The target is a CdiI immunity protein domain-containing protein from Rhizobiaceae.

Target sequence: MANNYYDGTGVLVLDAVTPIINALFEGYALDADYPGSGDAYIALVAESNSPDWDDIMQNLLDLAEAWSIPVSNREEPTIQSVLRDFVSFFGPSDQGRLAQLLHLIEHHTFDNEADLEELFLIATCFNDGHNLTAVKFEGCWHCDKPRLFEFGGNSIFISRRLNLSIDTSRPLEMFDNLHQALVDNDLPAAAALIVNETTRLLAGVADPEAQATLRKLVAERLLQSPSPAP

Starting minibinder sequence: SSRLERLLEDPNPTFEEVREVFLEMIQDFIDRGLVRTKDYNRLLKRRGWLKKAHAKGATPKRLRNYLRWAAKVYYRVMNR

Predicted structure:
Amino acid sequence: MANNYYDGTGVLVLDAVTPIINALFEGYALDADYPGSGDAYIALVAESNSPDWDDIMQNLLDLAEAWSIPVSNREEPTIQSVLRDFVSFFGPSDQGRLAQLLHLIEHHTFDNEADLEELFLIATCFNDGHNLTAVKFEGCWHCDKPRLFEFGGNSIFISRRLNLSIDTSRPLEMFDNLHQALVDNDLPAAAALIVNETTRLLAGVADPEAQATLRKLVAERLLQSPSPAP
Amino acid sequence: SSRLERLLEDPNPTFEEVREVFLEMIQDFIDRGLVRTKDYNRLLKRRGWLKKAHAKGATPKRLRNYLRWAAKVYYRVMNR
Repeated sequence: MANNYYDGTGVLVLDAVTPIINALFEGYALDADYPGSGDAYIALVAESNSPDWDDIMQNLLDLAEAWSIPVSNREEPTIQSVLRDFVSFFGPSDQGRLAQLLHLIEHHTFDNEADLEELFLIATCFNDGHNLTAVKFEGCWHCDKPRLFEFGGNSIFISRRLNLSIDTSRPLEMFDNLHQALVDNDLPAAAALIVNETTRLLAGVADPEAQATLRKLVAERLLQSPSPAP
Repeated sequence: SSRLERLLEDPNPTFEEVREVFLEMIQDFIDRGLVRTKDYNRLLKRRGWLKKAHAKGATPKRLRNYLRWAAKVYYRVMNR
């Protein structure tokens, strides 16, 4: 049987690794001292670690005990109830981020492993001095057999202003489609494919007003630019 | 099918009953050669939670929660 694996490393960009950061990112093999200078190492290695929501819940419960945070349901805690207890403790500081967190609590099942986008959101709502500004992460998936198109990787960047990821799984399909559009002399179809890629990049810009302005500026620059030499 | 399944439905398990079932789950991993897996370490970590909670006077209901969390790890491995 062939198996697929994902292994990746990255950094949290922050001022300090605090108890909140430890509680949220322990499952990502957090190293507070490496590489240093405002970056803390994280990793996700398929054979080594798992960012389990049950672990995160227990870490937060331990922290609640240490900080004397009232726990609303000690008998049957859930990650949702514990997150709500922490919302009450930290209070409102950024209404947009808090609304997103409350939406996550209400609609997410928390059945699987925690992903970096979810943990970034939670961390920015529970700022105990860490000042987390970004997560940068890259990884690869691979197969233990040389199967066609089963090898690739991704890059992830998450901040308050920008949330983008790219991966190697789709570029060949997009290139095939663009090639076929050119073979068919269907320039409207070719243009639509190019616009779609630009739209995906713009969609990562968090501020809708900034996104709309960027769309206009990009369009203006494309119309003004001459063909590249040579 | 076993003591684990019956104990998961028990409203008032004792610490000794829960501990014995944890030992059974751990021994089953050992018997299957799973001691070097991340899931074995996750099971051991949940045993640590149980021991800490018991030392702090956890109620039978809270002890059952630690059993449920361990069983989640156990069944995910054993049912794959």

All structures and effects on binding described here are computed predictions, not measurements.

## Design 1: R42→L/K56→R/R76→K

In helix 3 of the binder, R42 and K56 form salt bridges with target D52 and E65, respectively, while R76 in helix 4 only grazes target D111. R42→L/K56→R/R76→K probably impairs binding. No reliable bound arrangement emerges. Leucine cannot replace the charge at position 42, a plausible cost, although the replacements cannot be judged separately. The starting design remains the current lead.

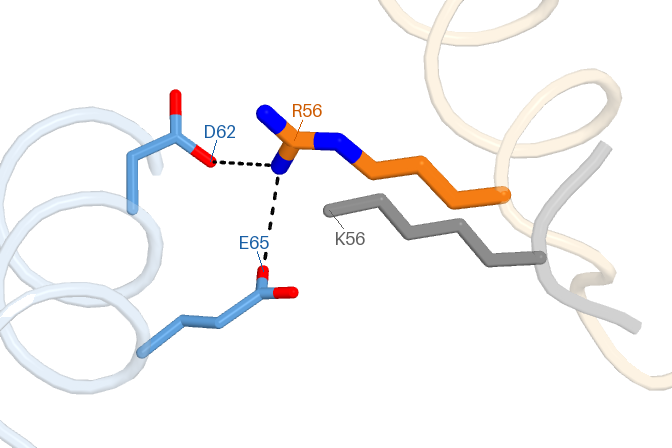
K56→R near target D62 and E65, with the old side chain in gray, the new one in orange and target residues in blue. Here and below, any dashes link polar atoms that lie close in one sampled model; the text counts only contacts that most of the models share.

## Design 2: K38→R/R42→K/R46→Q

Binder K38, in helix 3, hydrogen-bonds to the backbone of target A46 and rests against loop residues E47, S48 and N49. Binder R42 pairs with target D52, and R46 with D52 and D55. Judged against the current lead, K38→R/R42→K/R46→Q confers diminished predicted binding. The docking is uncertain, but glutamine removes a positive charge facing the aspartates, which may contribute.

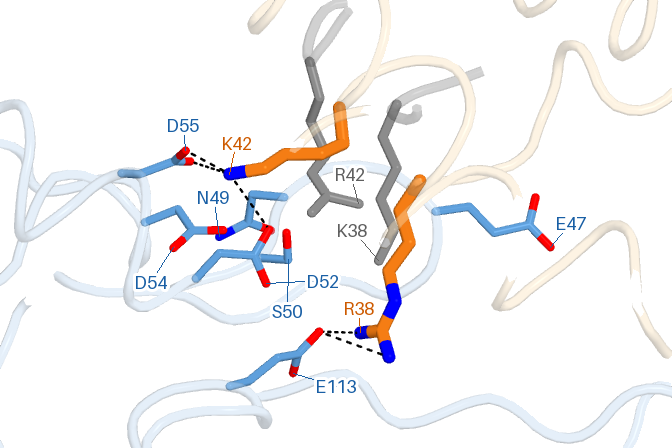
K38→R and R42→K, with target residues including E47, N49, D52 and D55.

## Design 3: K38→T/T59→N/Y66→S

Binder K38 holds the target loop at A46, T59 in the binder's loop hydrogen-bonds to target E75, and Y66 in helix 4 brushes target Q58. The computed verdict on K38→T/T59→N/Y66→S is worsened binding. The binder has no dependable placement. Threonine may be too short to stand in for lysine, though the other replacements could equally be responsible.

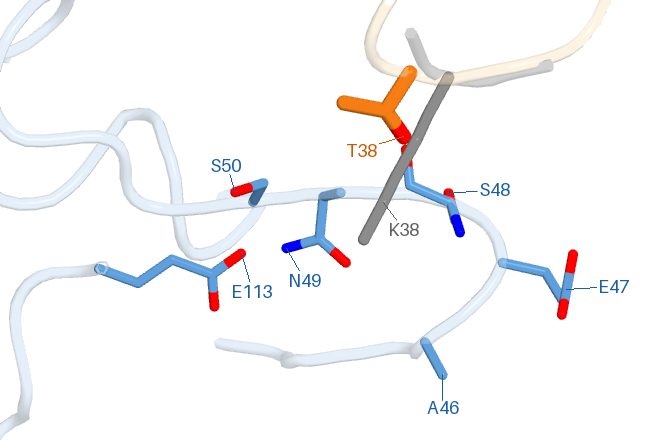
K38→T laid onto the earlier design's pose, beside target A46 through S50.

## Design 4: R46→H

This replacement isolates binder R46, the helix 3 partner of target D52 and D55. From what the model says, R46→H likely diminishes binding. Its contacts cannot be assigned with confidence. Histidine is shorter than arginine and mostly uncharged at neutral pH, so it is presumably a poor bridge between carboxylates.

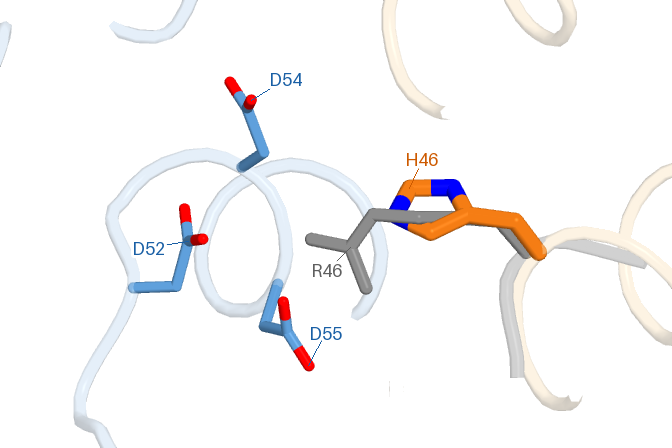
R46→H laid onto the earlier design's pose, near target D52, D54 and D55.

## Design 5: N65→L

In helix 4, binder N65 hydrogen-bonds to the backbone of target E75. The N65→L variant is predicted to be strongly stabilizing for binding, and it becomes the current lead.

Leucine lies against target P77, suggesting that a compact nonpolar contact with the proline ring is worth more than a hydrogen bond that water can also supply. Other contacts adjust as well. Binder K61 gains a salt bridge to target E75, and Y66 settles against target Q58 and hydrogen-bonds to it. Meanwhile, binder K52 lets go of target D62, and target E75 loses its hydrogen bond with binder T59 and its packing with R62.

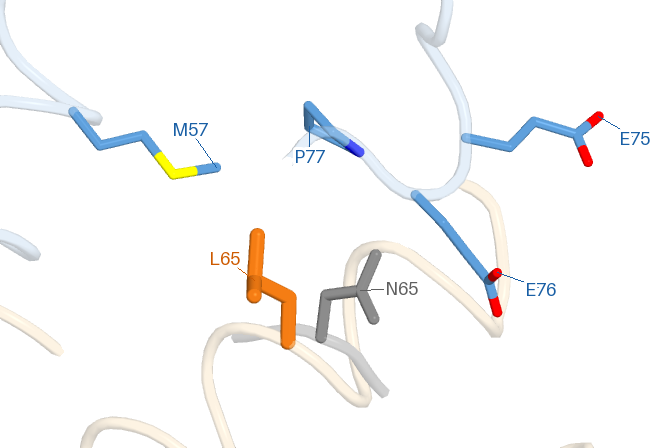
N65→L among target M57, E75, E76 and P77.

## Design 6: R46→Y

Binder R46 still bridges target D52 and D55 in the current lead. If R46→Y is made, binding is likely to be much poorer. Tyrosine hydrogen-bonds to target D55, while binder R42 leaves target D52 for D55 and S50. A neutral hydroxyl apparently cannot substitute for arginine's charge, even with a neighbor rearranging.

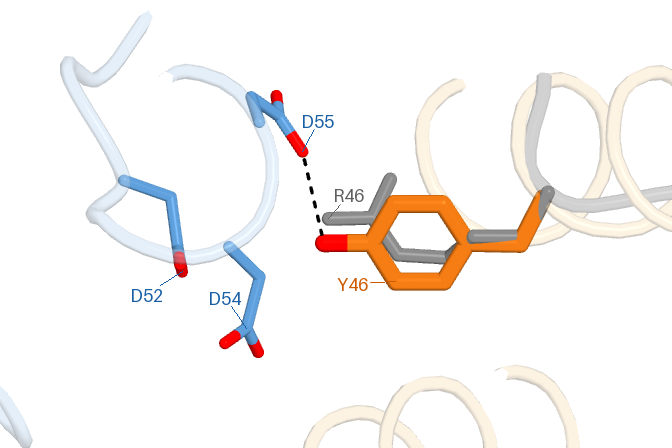
R46→Y facing target D52, D54 and D55.

## Design 7: K38→M/R46→M/L65→A

Binder K38 contacts the target loop at A46, R46 pairs with target D52 and D55, and L65 covers target P77. K38→M/R46→M/L65→A probably impairs binding severely. No well-defined complex results. The methionines keep length without charge, and alanine offers little surface to the proline, so several parts of the interface may suffer together.

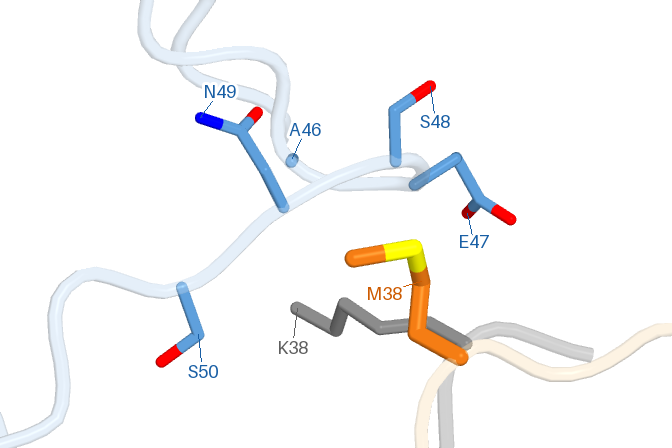
K38→M laid onto the earlier design's pose, beside target A46 through S50.

## Design 8: K52→R

Binder K52, in helix 3, has no persistent target contact in the current lead. Against that lead, K52→R confers improved predicted binding and is carried forward. Arginine restores the salt bridge to target D62, probably because its longer reach and broad guanidinium group meet the carboxylate more easily.

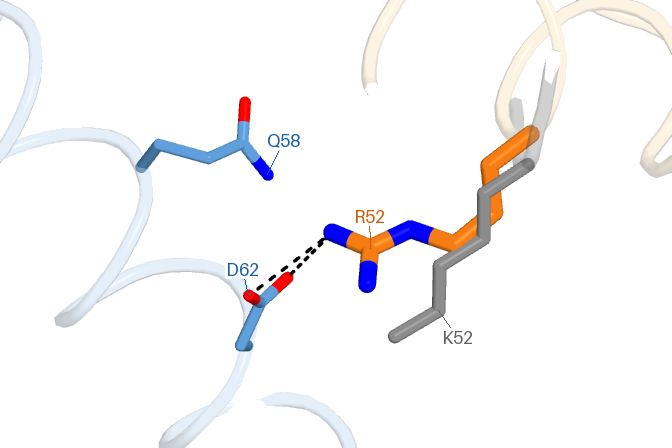
K52→R near target Q58 and D62.

## Design 9: K38→E

Binder K38 now hydrogen-bonds to the backbone of target A46 and N49 and leans on S48. The computed verdict on K38→E is greatly worsened binding, with no trustworthy bound structure. Glutamate cannot donate hydrogen bonds to backbone carbonyls, and its negative charge is probably unwelcome near target E47.

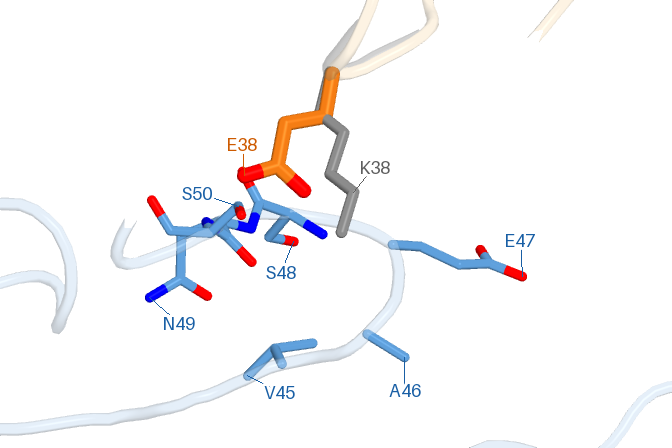
K38→E laid onto the earlier design's pose, beside target V45 through S50.

## Design 10: L50→F/R62→L/W69→M

Binder L50, in helix 3, makes no lasting target contact. In helix 4, R62 hydrogen-bonds to the backbone of target R74 and E75 and touches P77. Binder W69 hydrogen-bonds to target D54 and lies across D54, M57 and Q58. According to the model, L50→F/R62→L/W69→M likely enhances binding, and all three replacements enter the current lead.

Binder L62 keeps the main-chain hydrogen bond with target E75 and the contact with P77. Binder M69 rests only on target D54, and F50 finds no steady partner. These sparser contacts do not explain the gain, and no single replacement can be credited.

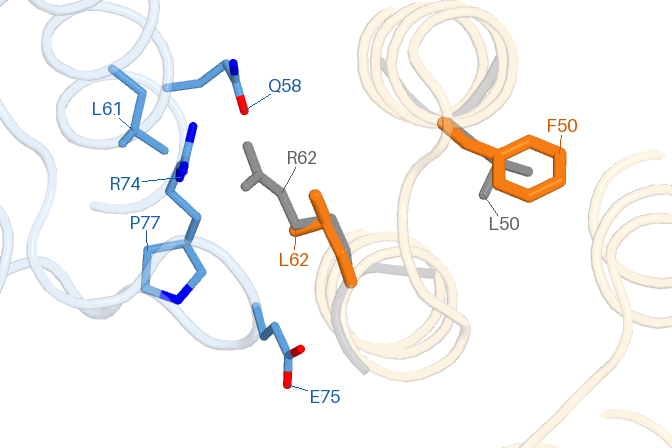
R62→L and L50→F, with target Q58, L61, R74, E75 and P77.

## Design 11: K72→E

Binder K72, in helix 4, forms a salt bridge with target D54. The K72→E variant is predicted to be strongly destabilizing for binding. Glutamate brings a negative charge close to that aspartate, and the binder shifts position. Exchanging attraction for repulsion is the likely cause.

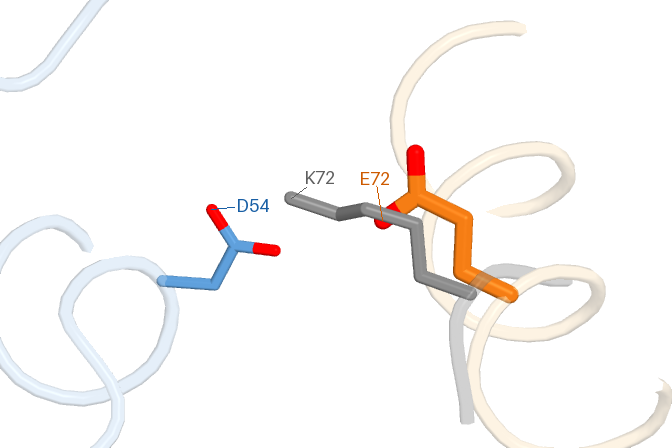
K72→E beside target D54.

## Design 12: R47→Y

Binder R47 sits in helix 3 without a consistent partner on the target. If R47→Y is made, binding is expected to be better, and this design becomes the current lead. Tyrosine has no consistent partner either, so the contacts leave the improvement unexplained.

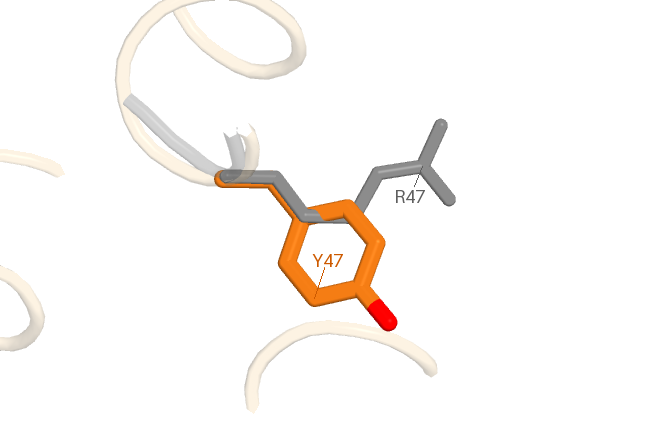
R47→Y, with no target residue close enough to be drawn.

## Design 13: R46→H

Histidine is tried again at binder position 46, where arginine still pairs with target D52 and D55. R46→H probably impairs binding severely, and the complex cannot be placed reliably. The replacements accumulated since design 4 seem not to have made this arginine dispensable.

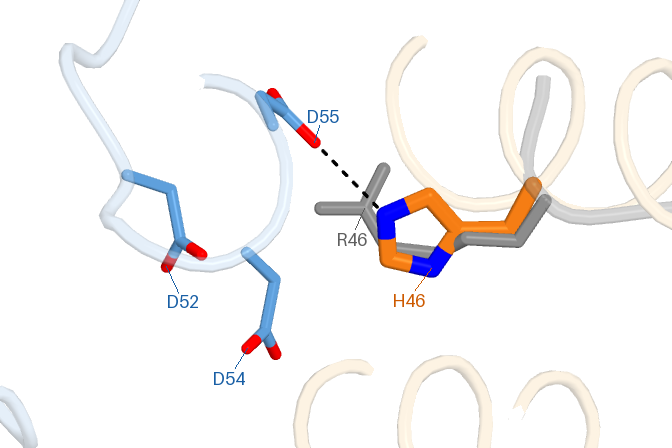
R46→H near target D52, D54 and D55.

## Design 14: R46→M/R52→K/L62→R

Binder R46 pairs with target D52 and D55, R52 pairs with target D62, and L62 meets target E75 and P77. Judged against the current lead, R46→M/R52→K/L62→R confers greatly diminished predicted binding.

Binder M46 disengages, and K52 scarcely reaches target D62. Binder R62 regains its hydrogen bond to the backbone of target R74, and R42 adds a salt bridge to target D55. The lost ion pairs plausibly outweigh these gains.

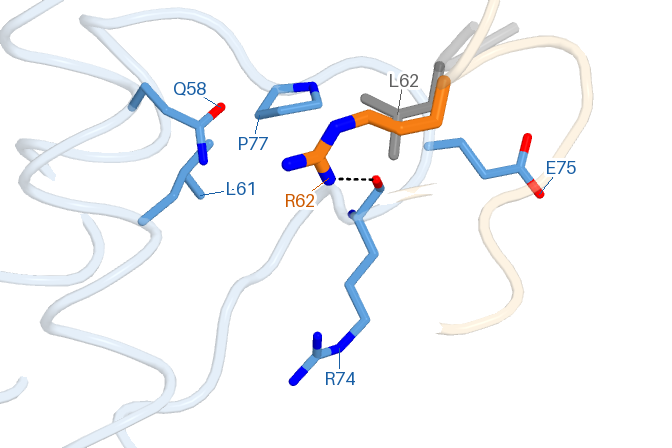
L62→R with target Q58, L61, R74, E75 and P77.

## Design 15: R52→K/L62→M/M69→R

Binder R52 engages target D62, L62 contacts the target's E75 backbone and P77, and M69 lies against target D54. The computed verdict on R52→K/L62→M/M69→R is greatly worsened binding.

Binder R69 forms a salt bridge with target D54 and a hydrogen bond with Q58, and R46 also reaches D54, but K72 loses its own bridge to that aspartate. Binder K52 only skims target D62, and M62 touches target E75 without the backbone bond or the P77 contact. The new interactions appear to displace useful ones, though the cost cannot be assigned to one replacement.

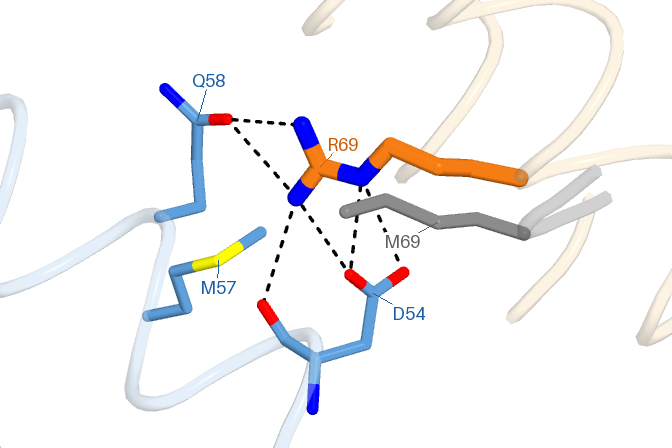
M69→R near target D54, M57 and Q58.

## Design 16: R46→N

A small amide replaces the binder arginine that spans target D52 and D55. The R46→N variant is predicted to be strongly destabilizing for binding and yields no convincing complex. Asparagine lacks both reach and charge, and together with histidine and tyrosine it suggests that polarity alone is insufficient here.

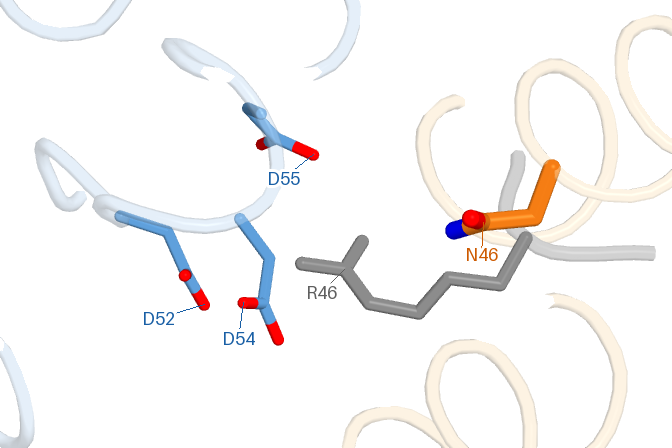
R46→N facing target D52, D54 and D55.

## Design 17: K72→R

Binder K72 pairs with target D54 in the current lead. If K72→R is made, binding is likely to be comparable, and lysine is retained. Arginine forms the same salt bridge. Set beside the glutamate variant, this suggests that the sign of the charge matters more here than the shape of the group carrying it.

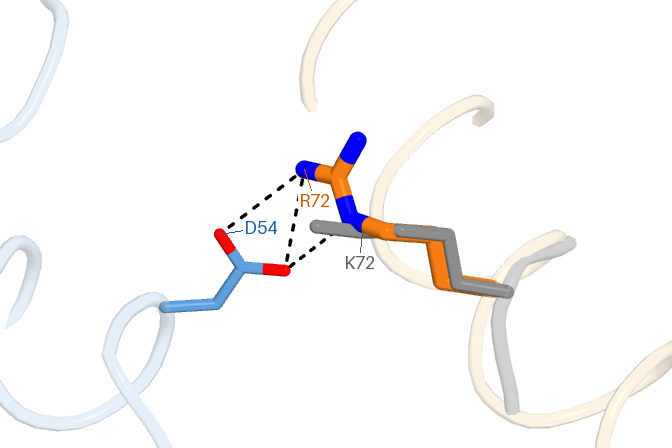
K72→R beside target D54.

## Design 18: L65→Y

Binder L65 rests against target P77. From what the model says, L65→Y likely diminishes binding sharply. Tyrosine touches target M57, E76 and P77 and hydrogen-bonds to the P77 backbone, but binder L62 loses its hold on target E75 and P77. The larger ring may gain its contacts by wedging the target loop away from L62.

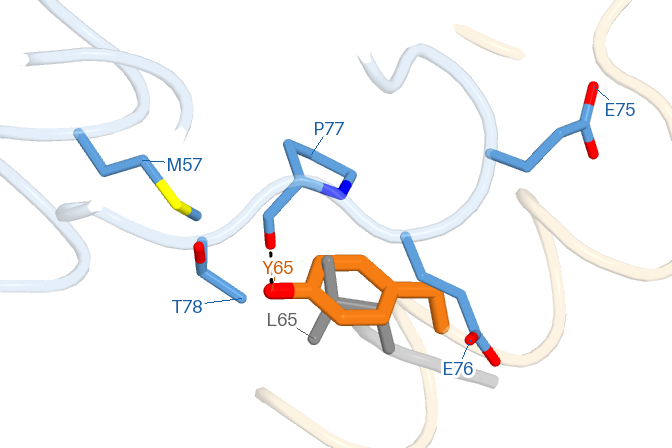
L65→Y among target M57 and E75 through T78.

## The final design and what the target favors

The best overall is design 12, which carries R47→Y/L50→F/K52→R/R62→L/N65→L/W69→M and is predicted to bind far better than the starting design, with a confidently modelled interface.

Final sequence: SSRLERLLEDPNPTFEEVREVFLEMIQDFIDRGLVRTKDYNRLLKRYGWFKRAHAKGATPKLLRLYLRMAAKVYYRVMNR

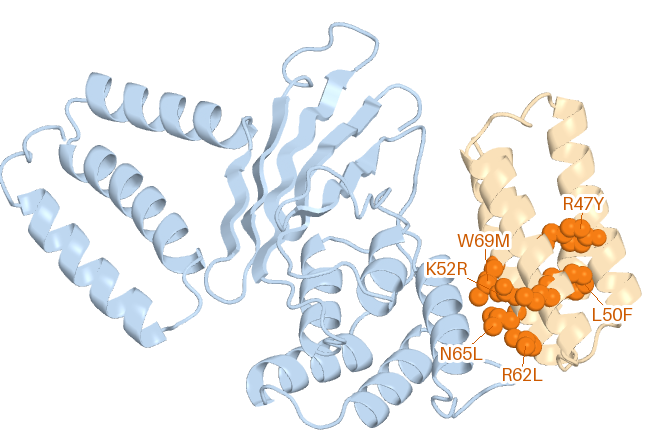
The whole final complex, with the target in pale blue, the binder in pale orange and side chains that differ from the start as orange spheres.

The predictions favor positive side chains along binder helix 3, facing the target's acidic surface. The clearest preference is arginine at position 46, bridging target D52 and D55, since every design that replaces it fares worse. Arginine also outperforms lysine at binder position 52, opposite target D62, and lysine at 38 suits the backbone of target A46 and N49. Binder R42, K45 and K56 add salt bridges, and W49 lies over target D54, D55 and Q58, although none of these positions is tested alone.

On binder helix 4, the predictions favor a medium-sized nonpolar side chain, leucine, at position 65 against target P77, and either lysine or arginine at 72 against target D54. Binder K61 and R64 engage the target loop around E76, and Y66 meets target Q58. Binder F50, L62 and M69 are supported only as a set, and Y47 helps without an evident contact.

The replacements to avoid are neutral residues at binder position 46, acidic ones at 38 or 72, and a ring as bulky as tyrosine at 65. A new contact appears to be worth little when it dislodges those its neighbors already make.